# Reading a nanobody interface with FliS

The target is the flagellar secretion chaperone FliS, from Gammaproteobacteria: MGLTGANAYTKMSAATGVENADPHRLIQMLIDGAIEKINRAKFFMNNKKLAEKGQHISWAISIIGGLRGSLNMEQGGDLAHNLDALYDYCCTALVAANLENSEEKLNDVLGVMQQVKEGWDGIREQALQEMQS

The starting binder is a nanobody (VHH): EVQLVESGGGVVQPGRSLRLSCAASGFTISSSFMHWVRQAPGKGLEWIGNILTGGFKFYNPSLKSLVTISRDDSTNTLYLQMNSLRAEDTAIYYCARQKGESLIIGDDIDGLDSWGKGTLVTVSS

Predicted structure:
Amino acid sequence: MGLTGANAYTKMSAATGVENADPHRLIQMLIDGAIEKINRAKFFMNNKKLAEKGQHISWAISIIGGLRGSLNMEQGGDLAHNLDALYDYCCTALVAANLENSEEKLNDVLGVMQQVKEGWDGIREQALQEMQS
Amino acid sequence: EVQLVESGGGVVQPGRSLRLSCAASGFTISSSFMHWVRQAPGKGLEWIGNILTGGFKFYNPSLKSLVTISRDDSTNTLYLQMNSLRAEDTAIYYCARQKGESLIIGDDIDGLDSWGKGTLVTVSS
């Protein structure tokens, strides 16, 4: 593992505070889960199944709340603070999307979460490439 | 051999609390994603909640204020605390272990590979 990969992993561990497993993989799973619930909420909204839509939005809010609560704000630096702000926005927008039945707000949150996913996945790919060099 | 044994079920009056236990053997409970699921008479399976290896807990939103999942690593036991029980909480309660690492919340319990036989809770006056 190169210096860049070790720093990325340590920085991610410090930012999330997650232990006992592969912390990067656990956070990936939560990010992917939130995206899945939002997509399902959008499907149910478009099919006029509003109870199911609300349920999936509630699950997404719970997952993002878990991501937010896992941040190490004292030692995670700018990354932890930036992620917290993005997660706060996502939760606020999801509440509004649910109340307004707004597909546009669901798509806005999906866009933000997809950017978070790509950044998080890229850190793992970079670390794995360094281990192989 | 993986085994899960639920206990603590029985007849209980509405408004009371009950704690169910799930004794695990053949694996370390803190190293697995663990779930509680219930099935009311004549109904399908209803996911109650989970506890992940990292300590994250997620609950069915309709039950969140009524239930708490915990585990005791020293006794390798999973718990479900239920409060303010209602007649509609009458069900067989199962604990289950998740084999894969996908996030299971609510609606895809096909990833649960090891189940206990369940414990019956009857809420009746």

The site on FliS is mostly helical. It offers nonpolar side chains, including L26, M29, L30, W59 and I63, along with charged ones such as R25, E36, K37 and R40. Residues are numbered sequentially along each chain, without an antibody numbering scheme.

Every structure and binding outcome here comes from computation, not experiment. Each design makes one or more swaps in the reference, the best binder up to that point, and is compared with it.

## CDR2 and CDR3 along the helices

Binder F58, in CDR2, rests against target L30, S62 and I63. What does F58L do?

Prediction: Computed affinity falls sharply, and the design has no reliable placement on FliS. Leucine is still hydrophobic, so the size or flat shape of the ring probably matters here.

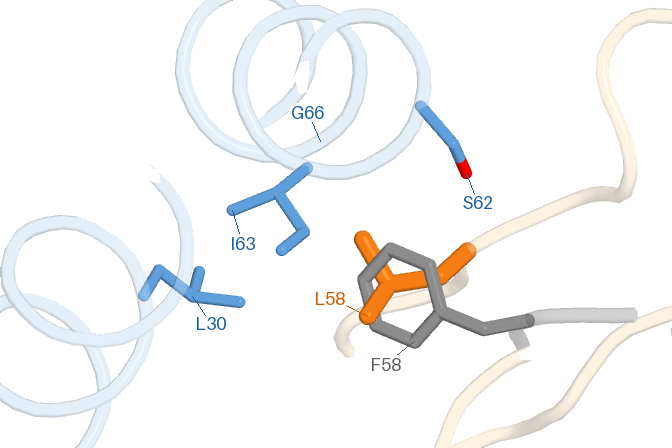
The F58L swap beside target L30, S62, I63 and G66, with the old side chain in gray, the new one in orange and target residues in blue. Here and below, any dashes link polar atoms that lie close in one sampled model; the description keeps to bonds found in a majority of the models.

In the binder's CDR3, E101 forms a salt bridge with target R25, while I104 has no lasting contact. How do E101G and I104V fare together?

Prediction: The pair is expected to hurt badly, and the binding geometry becomes uncertain. Glycine removes the charge and may loosen the loop, though a contribution from I104V cannot be excluded.

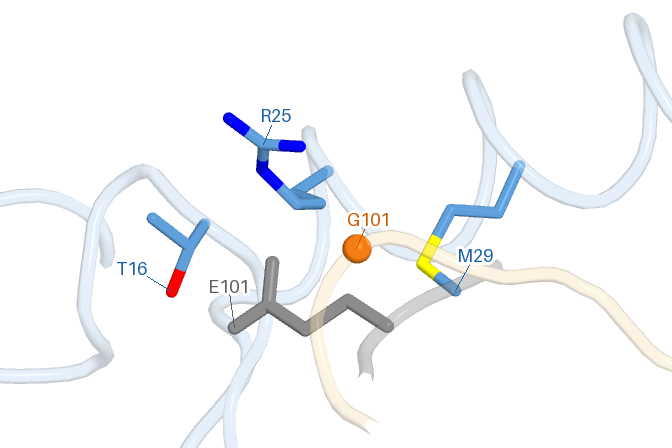
The E101G swap with target T16, R25 and M29.

Binder G106, in CDR3, only grazes target W59. What follows from G106T?

Prediction: The swap is predicted to be strongly deleterious, with no dependable model of the complex. The loop may need the small size or backbone freedom of glycine.

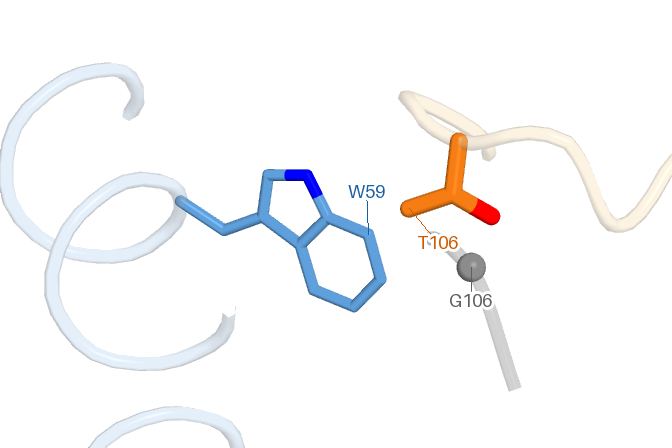
The G106T swap next to target W59.

Binder S30, in CDR1, makes no consistent contact, while L103, in CDR3, lies against target M29, L30 and I63. What is the effect of S30R with L103I?

Prediction: Modelled affinity rises, and both swaps enter the reference. Binder R30 finds no steady partner, I103 keeps target M29 and L30 but leaves I63, and binder I105 stops packing against target K37. These contacts do not explain the gain, and neither swap can take sole credit.

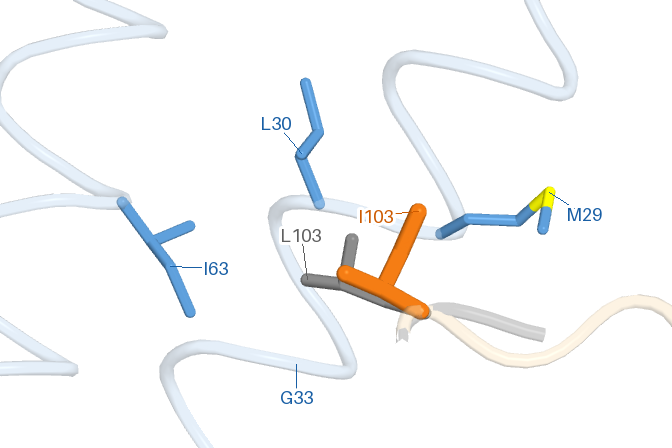
The L103I swap among target M29, L30, G33 and I63.

## The margins of the interface

Binder D110, in CDR3, has no regular partner on FliS. Does D110E make a difference?

Prediction: The swap is expected to help, and it is carried forward. Glutamate holds the same charge on a longer side chain, but it too makes no lasting contact, so the cause is unclear.

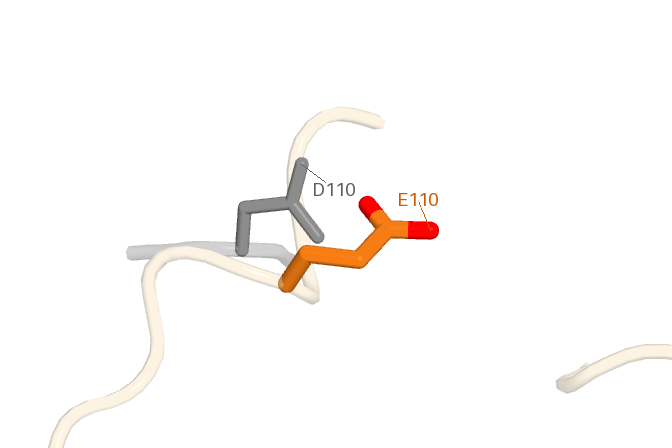
The D110E swap, with the old binder overlaid on the new pose and no target residue near enough to draw.

Binder K99, in CDR3, brushes target G17, while Y59 in CDR2 and G111 in CDR3 make no stable contact. What comes of combining Y59T, K99E and G111D?

Prediction: The predicted effect is positive, and the reference takes on all three. None of the new residues engages FliS consistently. A more negative CDR3 might suit a site bearing R25, K37 and R40, but that is an inference about the group of swaps.

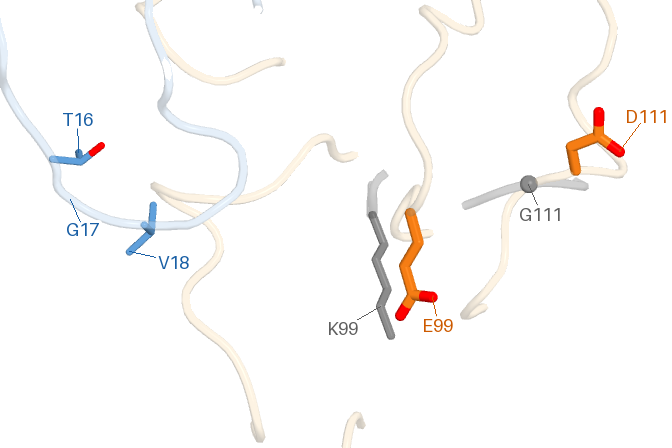
The K99E and G111D swaps near target T16, V18 and G17.

## Charged and nonpolar patches on FliS

In the reference, binder D107 of CDR3 forms salt bridges with target K37 and R40, hydrogen-bonds to H56 and leans on W59. How does D107L perform?

Prediction: Expected affinity decreases steeply. L107 holds none of those partners. Binder D108 also loses its salt bridge with target R40, although it no longer sits by the like charge of target E36. This basic, polar patch appears to want a carboxylate, which can both pair with charges and accept hydrogen bonds.

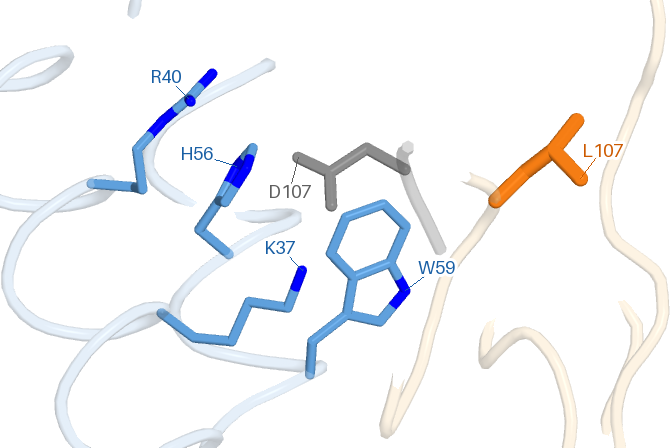
The D107L swap with target K37, R40, H56 and W59.

Binder G55, in CDR2, makes glancing contact with target K11. What does G55D change?

Prediction: The swap is predicted to be roughly neutral, and the reference keeps glycine. D55 gains a backbone hydrogen bond with target K11, but no salt bridge. The new bond may only repay the cost of displacing water or giving up glycine's flexibility.

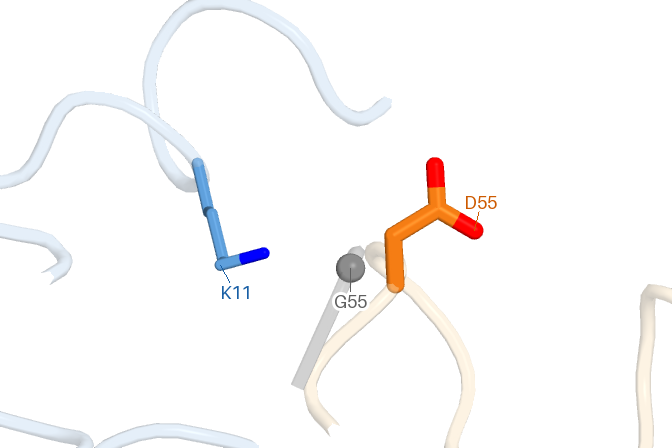
The G55D swap beside target K11.

Binder G54 lightly touches target K11 and L26, and its CDR2 neighbor F56 nestles among target K11, L26, I27, L30, G66 and S70. What happens with G54W plus F56Y?

Prediction: The predicted effect is strongly negative. W54 packs against target L26 and L30, while Y56 keeps only G66, hydrogen-bonding to its backbone. Binder F58 loses its own contact with G66. The bulky tryptophan may crowd the neighboring ring out of place, or the added hydroxyl may redirect that ring.

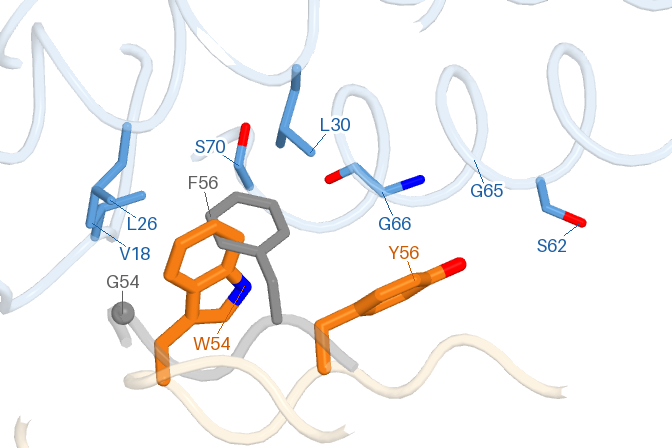
The F56Y and G54W swaps with target V18, L26, L30, S62, G65, G66 and S70.

Binder F58 sits against target L30, S62, I63 and G66. Binder I105, in CDR3, packs against target W59 and I63 and has a backbone hydrogen bond with K37. What results from F58P with I105L?

Prediction: Computed affinity falls a long way, and no trustworthy pose emerges. Proline removes the aromatic ring and constrains the backbone. Given F58L, losing the ring could be enough, which leaves the effect of I105L unknown.

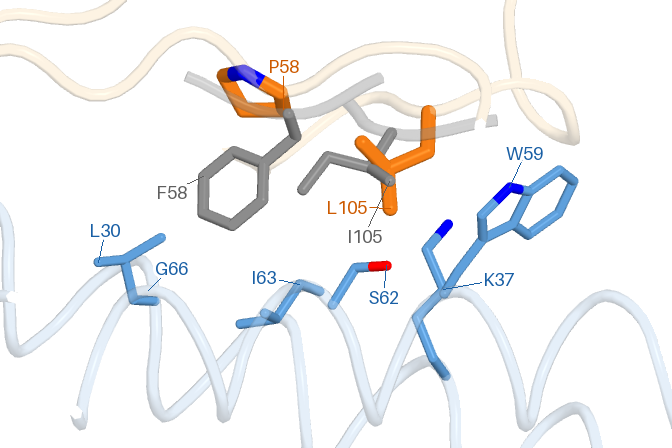
The I105L and F58P swaps with target L30, K37, W59, S62, I63 and G66.

## CDR3 around target W59, and nearby positions

Binder T53 skims target A21 and L26, binder G100 skims M29, and binder D107 engages K37, R40, H56 and W59. How does a design with T53V, G100P and D107S compare?

Prediction: It is expected to hurt severely, and its position on FliS is unresolved. Serine cannot form salt bridges, so the result agrees with D107L, but a proline in CDR3 or the valine in CDR2 could add to the damage.

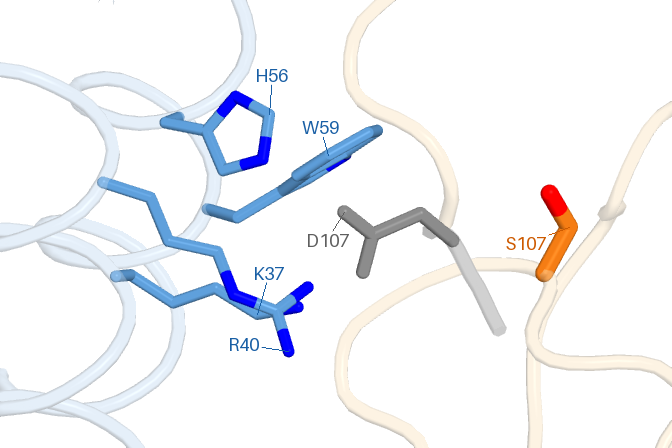
The D107S swap, overlaid on the earlier design's pose, with target K37, R40, H56 and W59.

Binder D107 touches the ring of target W59 as well as polar K37, R40 and H56. What does D107Y do on its own?

Prediction: This swap is predicted to be highly deleterious. Tyrosine stays against W59 but loses the salt bridges and hydrogen bond, and binder F56 parts from target I27. All three replacements of D107 remove its charge, which suggests that packing alone cannot stand in for it.

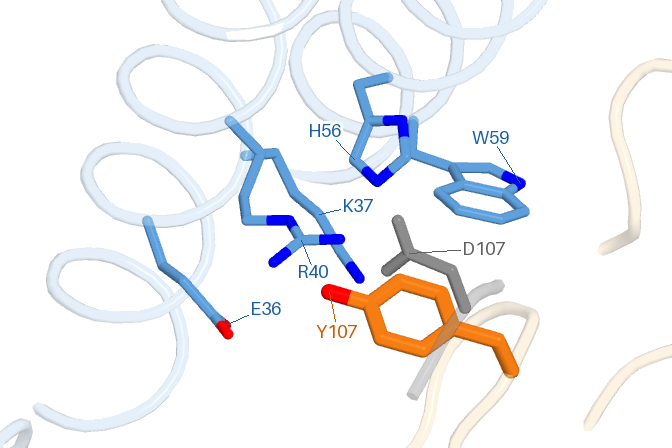
The D107Y swap with target E36, K37, R40, H56 and W59.

Binder G106 still makes only faint contact with target W59. What is the outcome of G106F?

Prediction: Modelled affinity decreases greatly. The new ring packs against target K37, W59 and I63, and binder W47 now reaches W59, but binder E101 loses its salt bridge with target R25. As with threonine, a side chain here may distort CDR3, at a cost that extra packing does not cover.

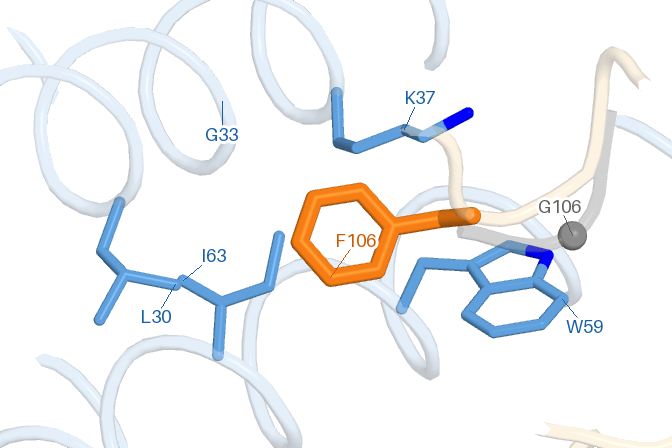
The G106F swap among target L30, G33, K37, W59 and I63.

Binder T53 lies just within reach of target A21 and L26, while binder I105 meets W59 and I63 and shares a backbone hydrogen bond with K37. What do T53E and I105S do together?

Prediction: The expected effect is large and negative, and the complex cannot be modelled with confidence. Serine probably gives up nonpolar packing, and glutamate may bring a charge too close to a hydrophobic surface. Either could be responsible.

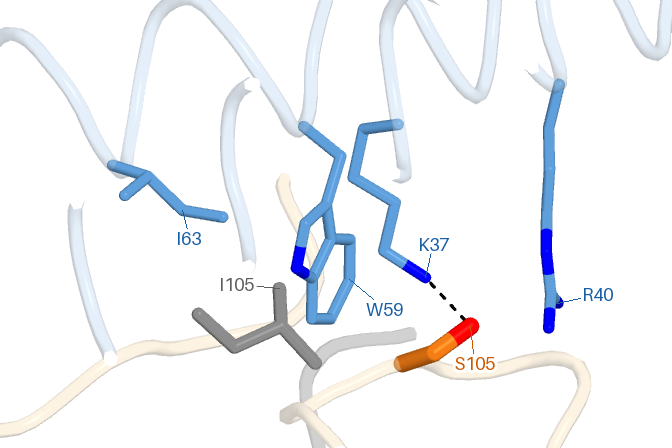
The I105S swap with target K37, R40, W59 and I63.

## The CDR1 and CDR2 side

Binder R30, in CDR1, has no persistent contact with FliS. What follows from R30L?

Prediction: Computed affinity is about unchanged, and arginine stays in the reference. The leucine also lacks a steady partner, so the position seems tolerant. The salt bridge from binder E101 to target R25 disappears here too, which suggests that its loss alone does not explain the G106F result.

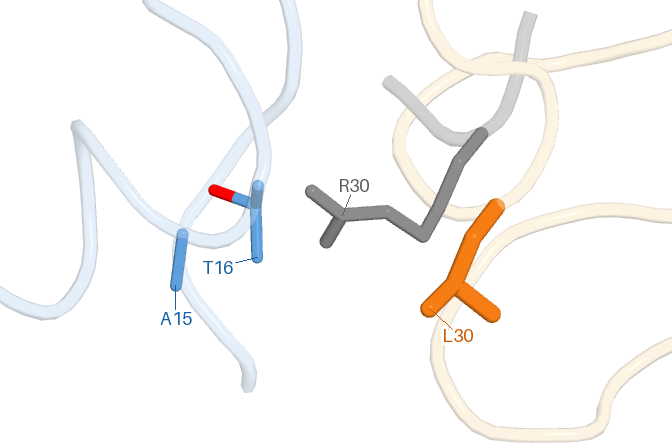
The binder's R30L swap near target A15 and T16.

Binder L52, in CDR2, brushes target L26 and L30, and binder S102, in CDR3, brushes M29. How do L52V and S102T fare?

Prediction: Together they are expected to hurt a great deal. V52 has no stable contact, T102 still grazes target M29, and binder F58 loses target G66. These small changes hardly account for so large an effect. Both new side chains branch next to the backbone and might alter the shape of the loops.

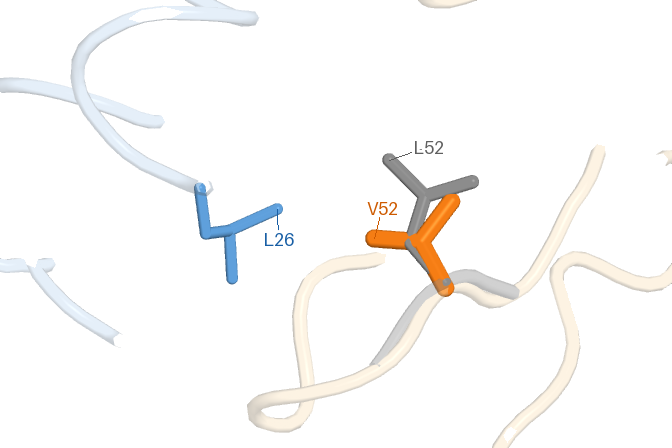
The L52V swap beside target L26, with the old binder overlaid on the new pose.

The ring of binder F56 contacts target K11, L26, I27, L30, G66 and S70. What does F56H do?

Prediction: Expected affinity falls, though less steeply than with G54W plus F56Y. The histidine stays against target G66 and hydrogen-bonds to its backbone and to S70, but leaves K11, L26, I27 and L30. Both designs suggest that new hydrogen bonds here are a poor trade for broad nonpolar packing.

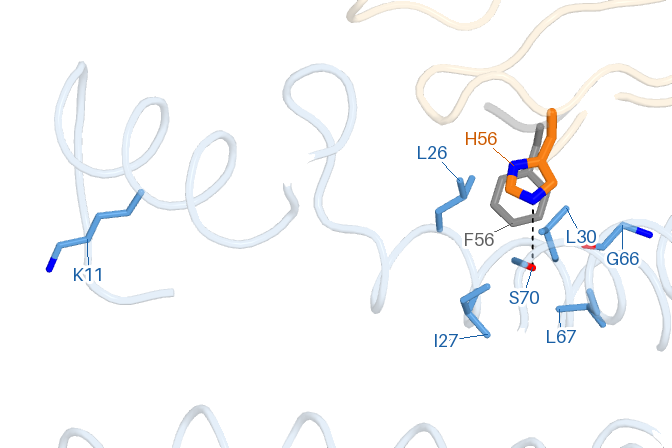
The binder's F56H swap with target K11, L26, I27, L30, G66, L67 and S70.

## The whole interface

The best design carries S30R, Y59T, K99E, L103I, D110E and G111D: EVQLVESGGGVVQPGRSLRLSCAASGFTIRSSFMHWVRQAPGKGLEWIGNILTGGFKFTNPSLKSLVTISRDDSTNTLYLQMNSLRAEDTAIYYCARQEGESIIIGDDIEDLDSWGKGTLVTVSS

Its predicted affinity is far higher than that of the starting nanobody, and its interface is modelled with moderate confidence.

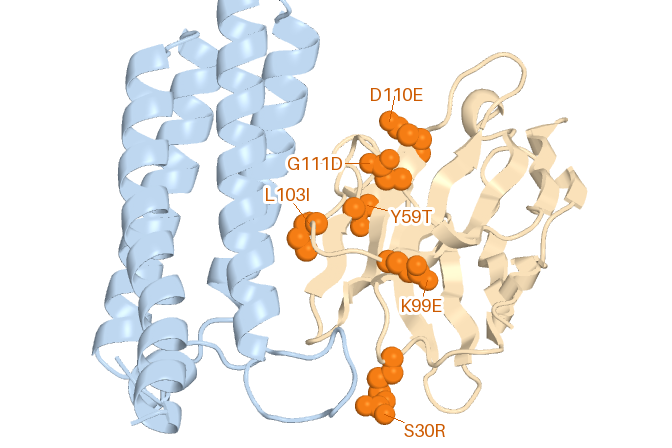
The final complex, with FliS in pale blue, the binder in pale orange and the side chains that differ from the start as orange spheres.

The predictions favor a binder that covers the nonpolar face of the FliS helices. Phenylalanine is preferred at binder position 56, against target L26, I27 and L30, and at position 58, against L30, S62 and I63. Binder F33, I103, I105 and framework P61 extend this hydrophobic surface across target M29 and W59, although their individual contributions are not isolated.

Beside that surface, the models favor acidic CDR3 residues facing the target's basic ones. The clearest case is binder D107, paired with target K37 and R40. Binder D108 also pairs with R40, and E101 with R25, though the latter bridge can be lost at little predicted cost. Most of the retained swaps lie outside steady contact, so the margins are worth varying even where the reason for a gain is obscure.

The predictions argue against replacing binder G106 with a larger residue, removing the charge at 107, making the ring at 56 more polar or giving up the ring at 58. They favor preserving the existing packing and the D107 salt bridges over adding bulk or hydrogen bonds at their expense.